Scientist: The target is a bacterial flavodoxin-like domain-containing protein: MAQIDLVVGTVYGSAMLVAETLAEHLQQVGHVCQIFDEAVLEDIDASRFLLLITATTGQGDIPPNLQPLAAALADRAPYMKGWRYALIAMGDSSYEHFCGAGRQLDGLLQELGASALLPRLEIDATVDDEPEKVALAWLTGWENKL

The starting minibinder is: MVLEFRFEPGKARAASQKLADLMVSDPKARAALLGNVLVRVGGRSTVYVPPSDSDDAARREAERIVRDVMERAQQ

Predicted starting complex, target first:
């Protein structure tokens, strides 16, 4: 049993649907989940596993509801050694900055010392019309390491 | 049915964590809540009870536990 913080950046709800699908599965297999849709740095903690799911907007930009957390990470530069995380980046490969929000956050977390459990998942809206199923298949491949 | 609880700024997280802590520490509460409650935390917390295939008794017990935890946290 792990405690899992799911942090969501979304514009049109697709990342929230992914998060809800994963949280329902994780709770059915015995983990305790909380979903944050307006996360601030004080919402997350090294004692819980961090699962980030974020869309990309504009020119590879972080969605508004995730910007407070992203800004706090960059400005306050917390020491994140010992933190474990996984990340789902969602995007559209027809745009120049494919999955830009997730790529920026992944890089920032690495700079702060957090440990990615595995390489981030990139979901392409032009290929996958059921991103929640792609995400769930990915999760079942590594969830035993929680 | 959606159960929604509103909190002063900064308190929604603590309230949500109390429910999570109960699920960790109390196997009976955990059995009643997992599969019947999905918790979302916004700027002012929202507790969500998704539709369930469980009977009315299971749903009522989950709602009772959630209300007890969240109403105490609002005080």
């Amino acid at each position: 049993m792990a405690q899992i913080d799911l942090v969501v950046g979304t514009v049109y709800g697709s990342a929230m649907l992914v998060a809800e699908t994963l949280a329902e599965h994780l709770q059915q297999v015995g983990h305790v989940c909380q979903i944050f849709d307006e996360a601030v740095l004080e919402d997350i903690d090294a004692s819980r596993f961090l699962l980030l799911i974020t869309a990309t907007t504009g020119q590879g930009d972080i969605p508004p509801n995730l910007q407070p957390l992203a800004a706090a990470l960059a400005d306050r530069a917390p020491y994140m050694k010992g933190w474990r995380y996984a990340l789902i980046a969602m995007g559209d490969s027809s745009y120049e900055h494919f999955c830009g929000a997730g790529r920026q956050l992944d890089g920032l977390l690495q700079e702060l010392g957090a440990s990615a459990l595995l390489p981030r998942l990139e979901i392409d809206a032009t290929v996958d019309d059921e991103p929640e199923k792609v995400a769930l298949a990915w999760l079942t491949g590594w969830e035993n390491k929680l | 049915m959606v159960l929604e609880f509103r909190f002063e700024p900064g308190k929604a997280r603590a309230a949500s964590q109390k429910l999570a802590d109960l699920m960790v520490s109390d196997p009976k509460a955990r059995a009643a809540l997992l599969g019947n409650v999905l918790v979302r935390v916004g700027g002012r917390s929202t507790v969500y009870v998704p539709p369930s295939d469980s009977d009315d008794a299971a749903r009522r017990e989950a709602e009772r536990i959630v209300r007890d935890v969240m109403e105490r946290a609002q005080q």

Colleague: All structures and outcomes here are computed predictions, not measurements.

Scientist: Quick check on tyrosine in place of the binder's Arg13: gain, loss or wash?

Colleague: A large predicted loss. Arg13, on the first helix, forms a salt bridge with target Asp43 and a hydrogen bond to the backbone of target Glu42. With tyrosine, no reliable complex emerges, perhaps because this acidic patch favors a positive charge. The starting design remains our baseline.

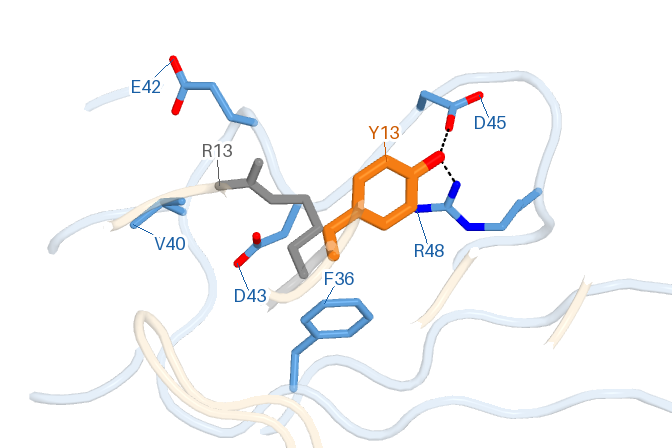
Tyrosine (orange) in place of binder Arg13 (gray), with target residues in blue, including Glu42 and Asp43. Dashes in these pictures mark polar contacts in a single prediction; only those that persist from model to model count as bonds in the text.

Scientist: Do tyrosine in place of Gly35 and phenylalanine in place of Leu38 damage the binder's interface?

Colleague: Yes, predicted binding suffers, so neither is kept. Binder Gly35 only grazes target Gln27, and tyrosine finds no lasting partner. Phenylalanine lies against target Glu20, Ala23 and Ile35 as leucine does, while binder Ala20 gains contact with target Gln34. These contacts don't explain the decline.

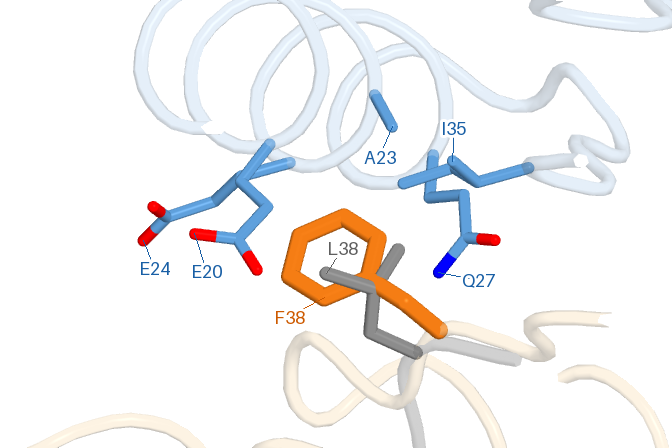
Phenylalanine in place of binder Leu38, with target Glu20, Ala23 and Ile35.

Scientist: Does the binder stick better with tyrosine in place of Gly35 and asparagine in place of Val41?

Colleague: No, predicted binding is much worse, with no dependable pose, and the baseline stands. Binder Val41 pairs its backbone with target Ile35 and Asp37 and rests against target Phe36. Asparagine is polar and less suited to strands, so it may weaken that pairing, though this step doesn't isolate it.

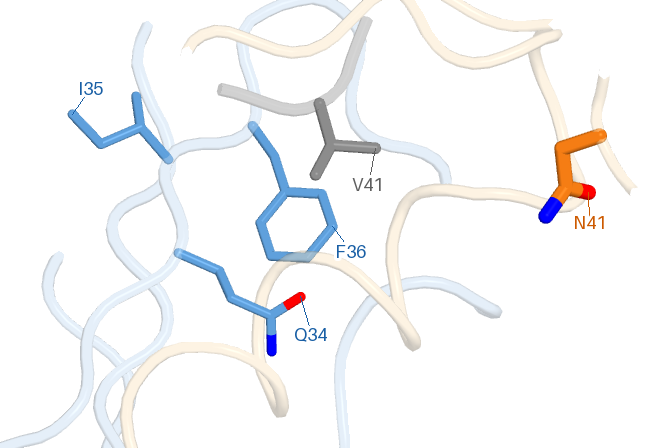
Asparagine in place of binder Val41, overlaid on the earlier pose, with target Gln34, Ile35 and Phe36.

Scientist: How's binding affected when the binder has phenylalanine in place of Leu38, isoleucine in place of Pro51 and leucine in place of Met70?

Colleague: Positively, by prediction, and all three enter the baseline. Phenylalanine gives up leucine's packing and only brushes target Gln27, Cys33 and Ile35. Binder positions 51 and 70 have no stable target contact before or after. Elsewhere, binder Arg13 reaches target Phe36, and binder Arg44 meets target Val40 and forms a salt bridge with target Asp43. Removing proline may regularize the third strand, but no single swap can take the credit.

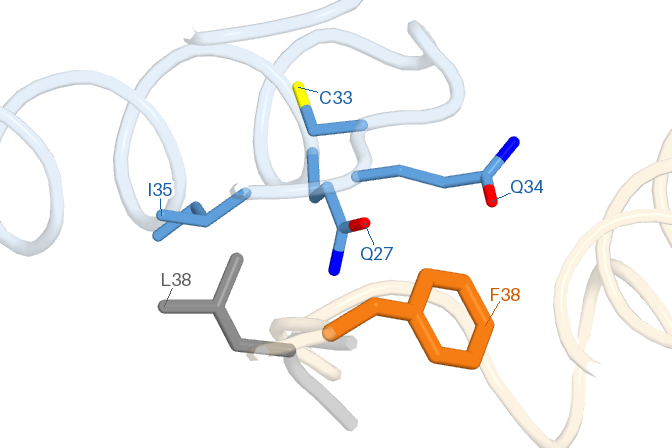
Phenylalanine in place of binder Leu38, the old binder overlaid on the new pose, with target Gln27, Cys33 and Ile35.

Scientist: Are glutamate in place of Asp21 and aspartate in place of Phe38 deleterious to the binder?

Colleague: Yes, severely so in the prediction, and both are dropped. Binder Asp21 and Phe38 touch the target only lightly, yet the variant can't be placed with confidence. Aspartate is a poor strand former and might also be repelled by target Glu20 and Glu24.

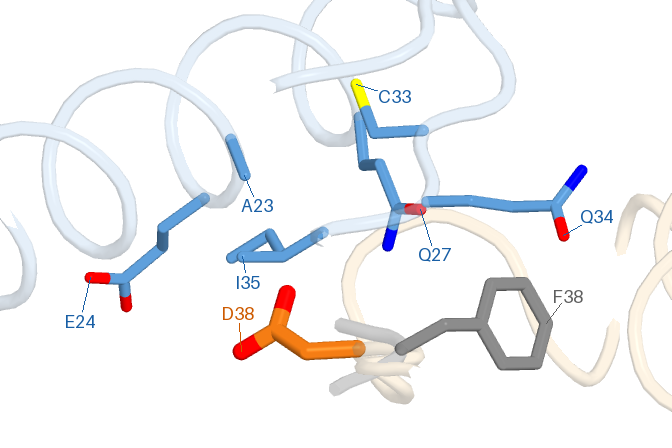
Aspartate in place of binder Phe38, overlaid on the earlier pose, with target Glu24, Gln27 and Ile35.

Scientist: Tyrosine in place of binder Gly35, with glutamine in place of Arg44: gain, loss or wash?

Colleague: A predicted gain, and both are carried forward. Tyrosine lies against target Gln28 and hydrogen-bonds to its backbone. Glutamine keeps the contact with target Val40, trades the Asp43 salt bridge for a hydrogen bond, and adds another to the target's Glu38 backbone. Binder Leu34 also gains a backbone bond to target Gln27. Both loops seem better seated, though their contributions can't be separated.

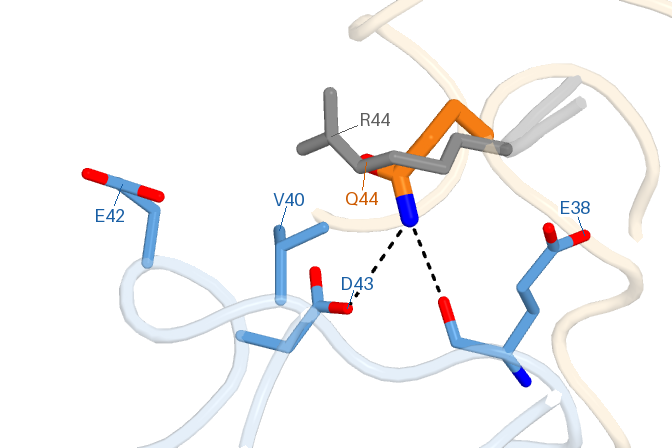
Glutamine in place of binder Arg44, with target Glu38, Val40 and Asp43.

Scientist: Would leucine in place of Gln17 and leucine in place of Gly43 damage the binder's interface?

Colleague: Yes, binding is expected to suffer badly, with no trustworthy pose, so the baseline stays. Binder Gln17 hydrogen-bonds to target Gln3, Gln34 and Arg48, which leucine's side chain cannot do. Binder Gly43 bonds through its backbone to target Asp37, and its loop may need glycine's flexibility. Either swap could be responsible.

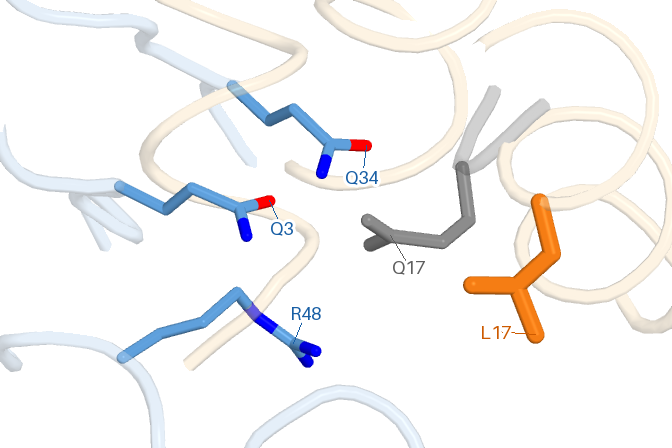
Leucine in place of binder Gln17, overlaid on the earlier pose, with target Gln3, Gln34 and Arg48.

Scientist: Does the binder hold on better with phenylalanine in place of Leu34, asparagine in place of Tyr35 and tryptophan in place of Val41?

Colleague: No, modelled binding is far worse, and none is kept. Phenylalanine spreads across target Gln27 to Gly30 but lacks leucine's backbone bond, and asparagine loses tyrosine's hold on target Gln28. Tryptophan loses valine's backbone pairing, and binder Arg40 loses its salt bridge with target Asp37. The bulky ring may pry the strands apart.

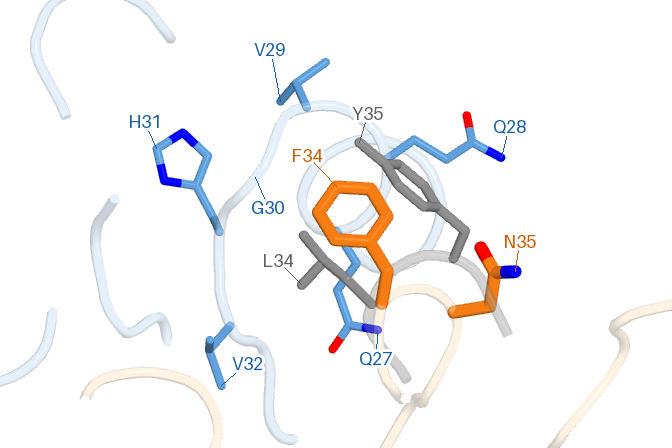
Phenylalanine in place of binder Leu34 and asparagine in place of Tyr35, with target Gln27 through Val32.

Scientist: How's binding affected by leucine in place of binder Val37 and asparagine in place of Phe38?

Colleague: Negatively, in the prediction, so the baseline holds. Leucine keeps valine's backbone bond to target Gln27. Where phenylalanine hardly touches, asparagine bonds to the backbone of target Glu20 and Glu24. But binder Leu34 loses its bond to target Gln27 and its contact with Gly30, which may outweigh those additions.

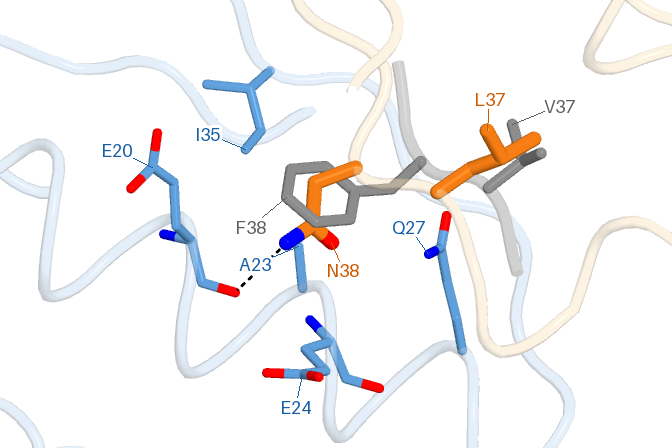
Asparagine in place of binder Phe38 and leucine in place of Val37, with target Glu20, Glu24 and Gln27.

Scientist: Is it deleterious to give the binder tyrosine in place of Gln17 and lysine in place of Val41?

Colleague: Yes, predicted binding falls sharply, and both are discarded. Tyrosine bonds to target Arg48 and the Asp43 backbone, but gives up glutamine's bonds to target Gln3 and Gln34. Lysine merely skims target Glu38, and binder Tyr35 leaves target Gln28. The strand pairing at binder position 41 vanishes again, a plausible cause.

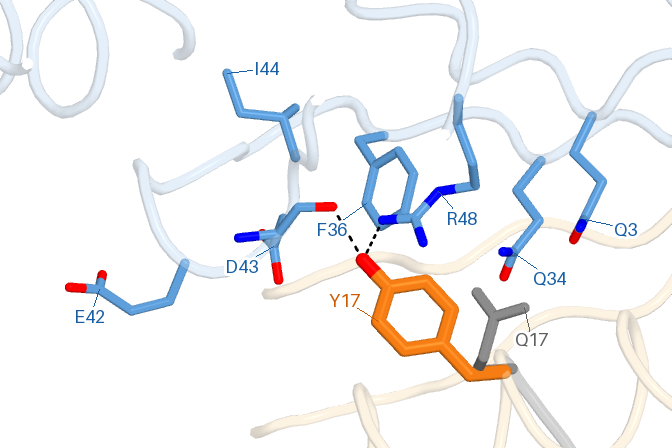
Tyrosine in place of binder Gln17, with target Gln34, Asp43 and Arg48.

Scientist: Gain, loss or wash for a binder with phenylalanine in place of Met23, alanine in place of Val37 and proline in place of Val41?

Colleague: A heavy predicted loss, with no credible complex, so nothing carries over. In the baseline, binder Met23 rests on target Val32, and both valines make backbone bonds to the target. Proline lacks the amide hydrogen used in strand pairing, making it a suspect, though the other swaps may contribute.

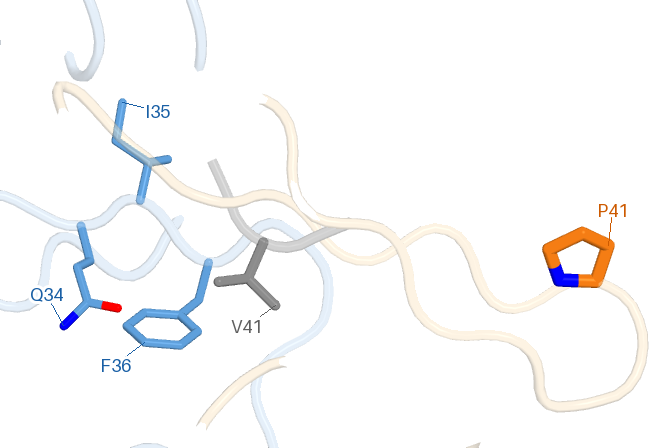
Proline in place of binder Val41, overlaid on the earlier pose, with target Gln34, Ile35 and Phe36.

Scientist: Can you tell me whether tyrosine in place of binder Phe38 damages the interface?

Colleague: Yes, computed binding suffers, so phenylalanine stays. It only grazes target Gln27, whereas tyrosine presses against target Glu20, Ala23, Glu24, Gln27 and Ile35. Binder Tyr35 meanwhile loses its bond to target Gln28. More contact isn't necessarily better: the added hydroxyl may shed water without finding a partner.

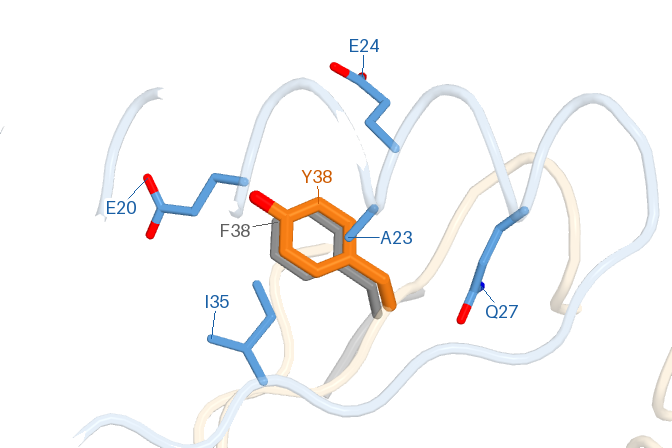
Tyrosine in place of binder Phe38, with target Glu20, Ala23, Glu24, Gln27 and Ile35.

Scientist: Does histidine in place of Gln17 make the binder stick better?

Colleague: No, predicted binding is worse, and glutamine remains. Histidine keeps the hydrogen bond to target Gln34 but loses those to Gln3 and Arg48, and binder Tyr35 again loses its bond. A salt bridge regained between binder Arg13 and target Asp43 doesn't compensate. Glutamine's flexible amide probably spans this polar patch better than a ring.

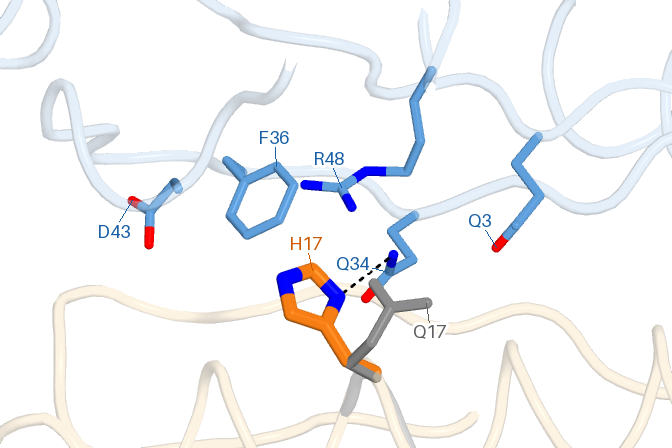
Histidine in place of binder Gln17, with target Gln3, Gln34 and Arg48.

Scientist: How does the binder fare with lysine in place of Arg13, tyrosine in place of Ala20 and tyrosine in place of Val24?

Colleague: Much worse, by prediction, leaving the baseline unchanged. Lysine touches target Phe36 but loses arginine's bond to target Glu42 and sits near the like-charged target Arg48. Binder Tyr20 gains packing along target Val32 to Gln34 and bonds to the Ile4 backbone, while binder Tyr24 loosens valine's contact with target Met1 and Gln3. Binder Gln17 and Tyr35 also lose bonds. The larger rings may displace the helix.

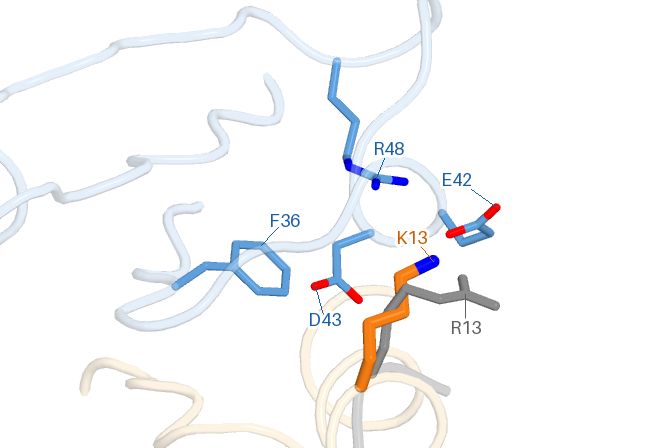
Lysine in place of binder Arg13, with target Phe36, Glu42, Asp43 and Arg48.

Scientist: Is serine in place of binder Pro50 deleterious?

Colleague: No, it is predicted to be highly advantageous, and it joins the baseline. Neither residue makes lasting target contact. Binder Leu34 gains target Val32, while binder Tyr35 loses its bond to target Gln28, so that bond appears dispensable. The contacts hardly explain so large a gain; restoring a backbone amide hydrogen may steady the binder's third strand.

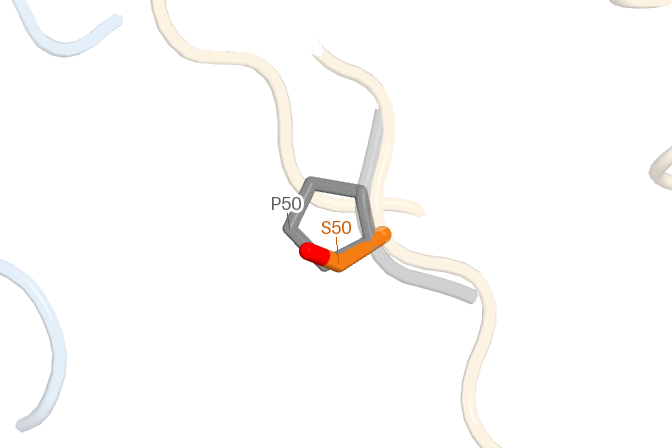
Serine in place of binder Pro50, with no target residue close enough to draw.

Scientist: On this baseline, is tyrosine in place of binder Arg13 a gain, loss or wash?

Colleague: A predicted loss, so arginine stays. Both lie against target Phe36, Asp43 and Arg48, and tyrosine even turns the like-charge encounter with Arg48 into a hydrogen bond. However, it forfeits arginine's salt bridge with target Asp5 and bonds to target Gln34 and the Asp43 backbone, which seem to matter more.

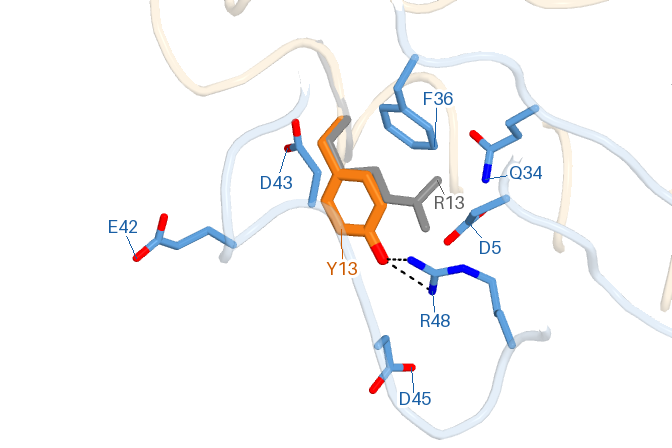
Tyrosine in place of binder Arg13, with target Asp5, Gln34, Phe36, Asp43 and Arg48.

Scientist: Which design comes out best overall?

Colleague: The baseline carrying Tyr35, Phe38, Gln44, Ser50, Ile51 and Leu70. It has a confidently modelled interface and is predicted to be far better than the start: MVLEFRFEPGKARAASQKLADLMVSDPKARAALLYNVFVRVGGQSTVYVSISDSDDAARREAERIVRDVLERAQQ

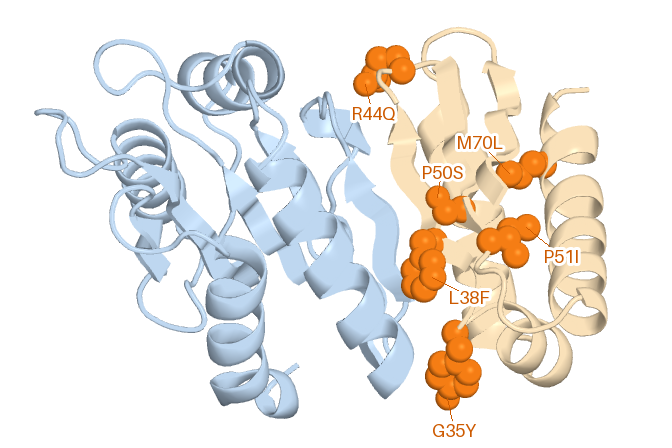
The final complex, with the target pale blue, the binder pale orange and side chains that differ from the start as orange spheres.

Scientist: So what does this target want from a binder?

Colleague: The predictions favor a strand that pairs with target Ile35 and Asp37, here through binder Val39 and Val41, with Arg40 adding a salt bridge. On the binder's first helix, they favor arginine at 13 and glutamine at 17 for polar bonds, while hydrophobic Met23 and Val24 cover target Val32, Met1 and Gln3. Binder Leu34, Tyr35 and a nonpolar Phe38 gather around target Gln27, and binder Gly43 and Gln44 hydrogen-bond to target Asp37, Glu38 and Asp43. Away from the interface, serine is favored over proline at binder position 50.

They disfavor tyrosine at binder positions 13 and 38, and histidine at 17. Small polar residues at 38 and replacements for Val41 also look risky, though that evidence comes only from combined swaps.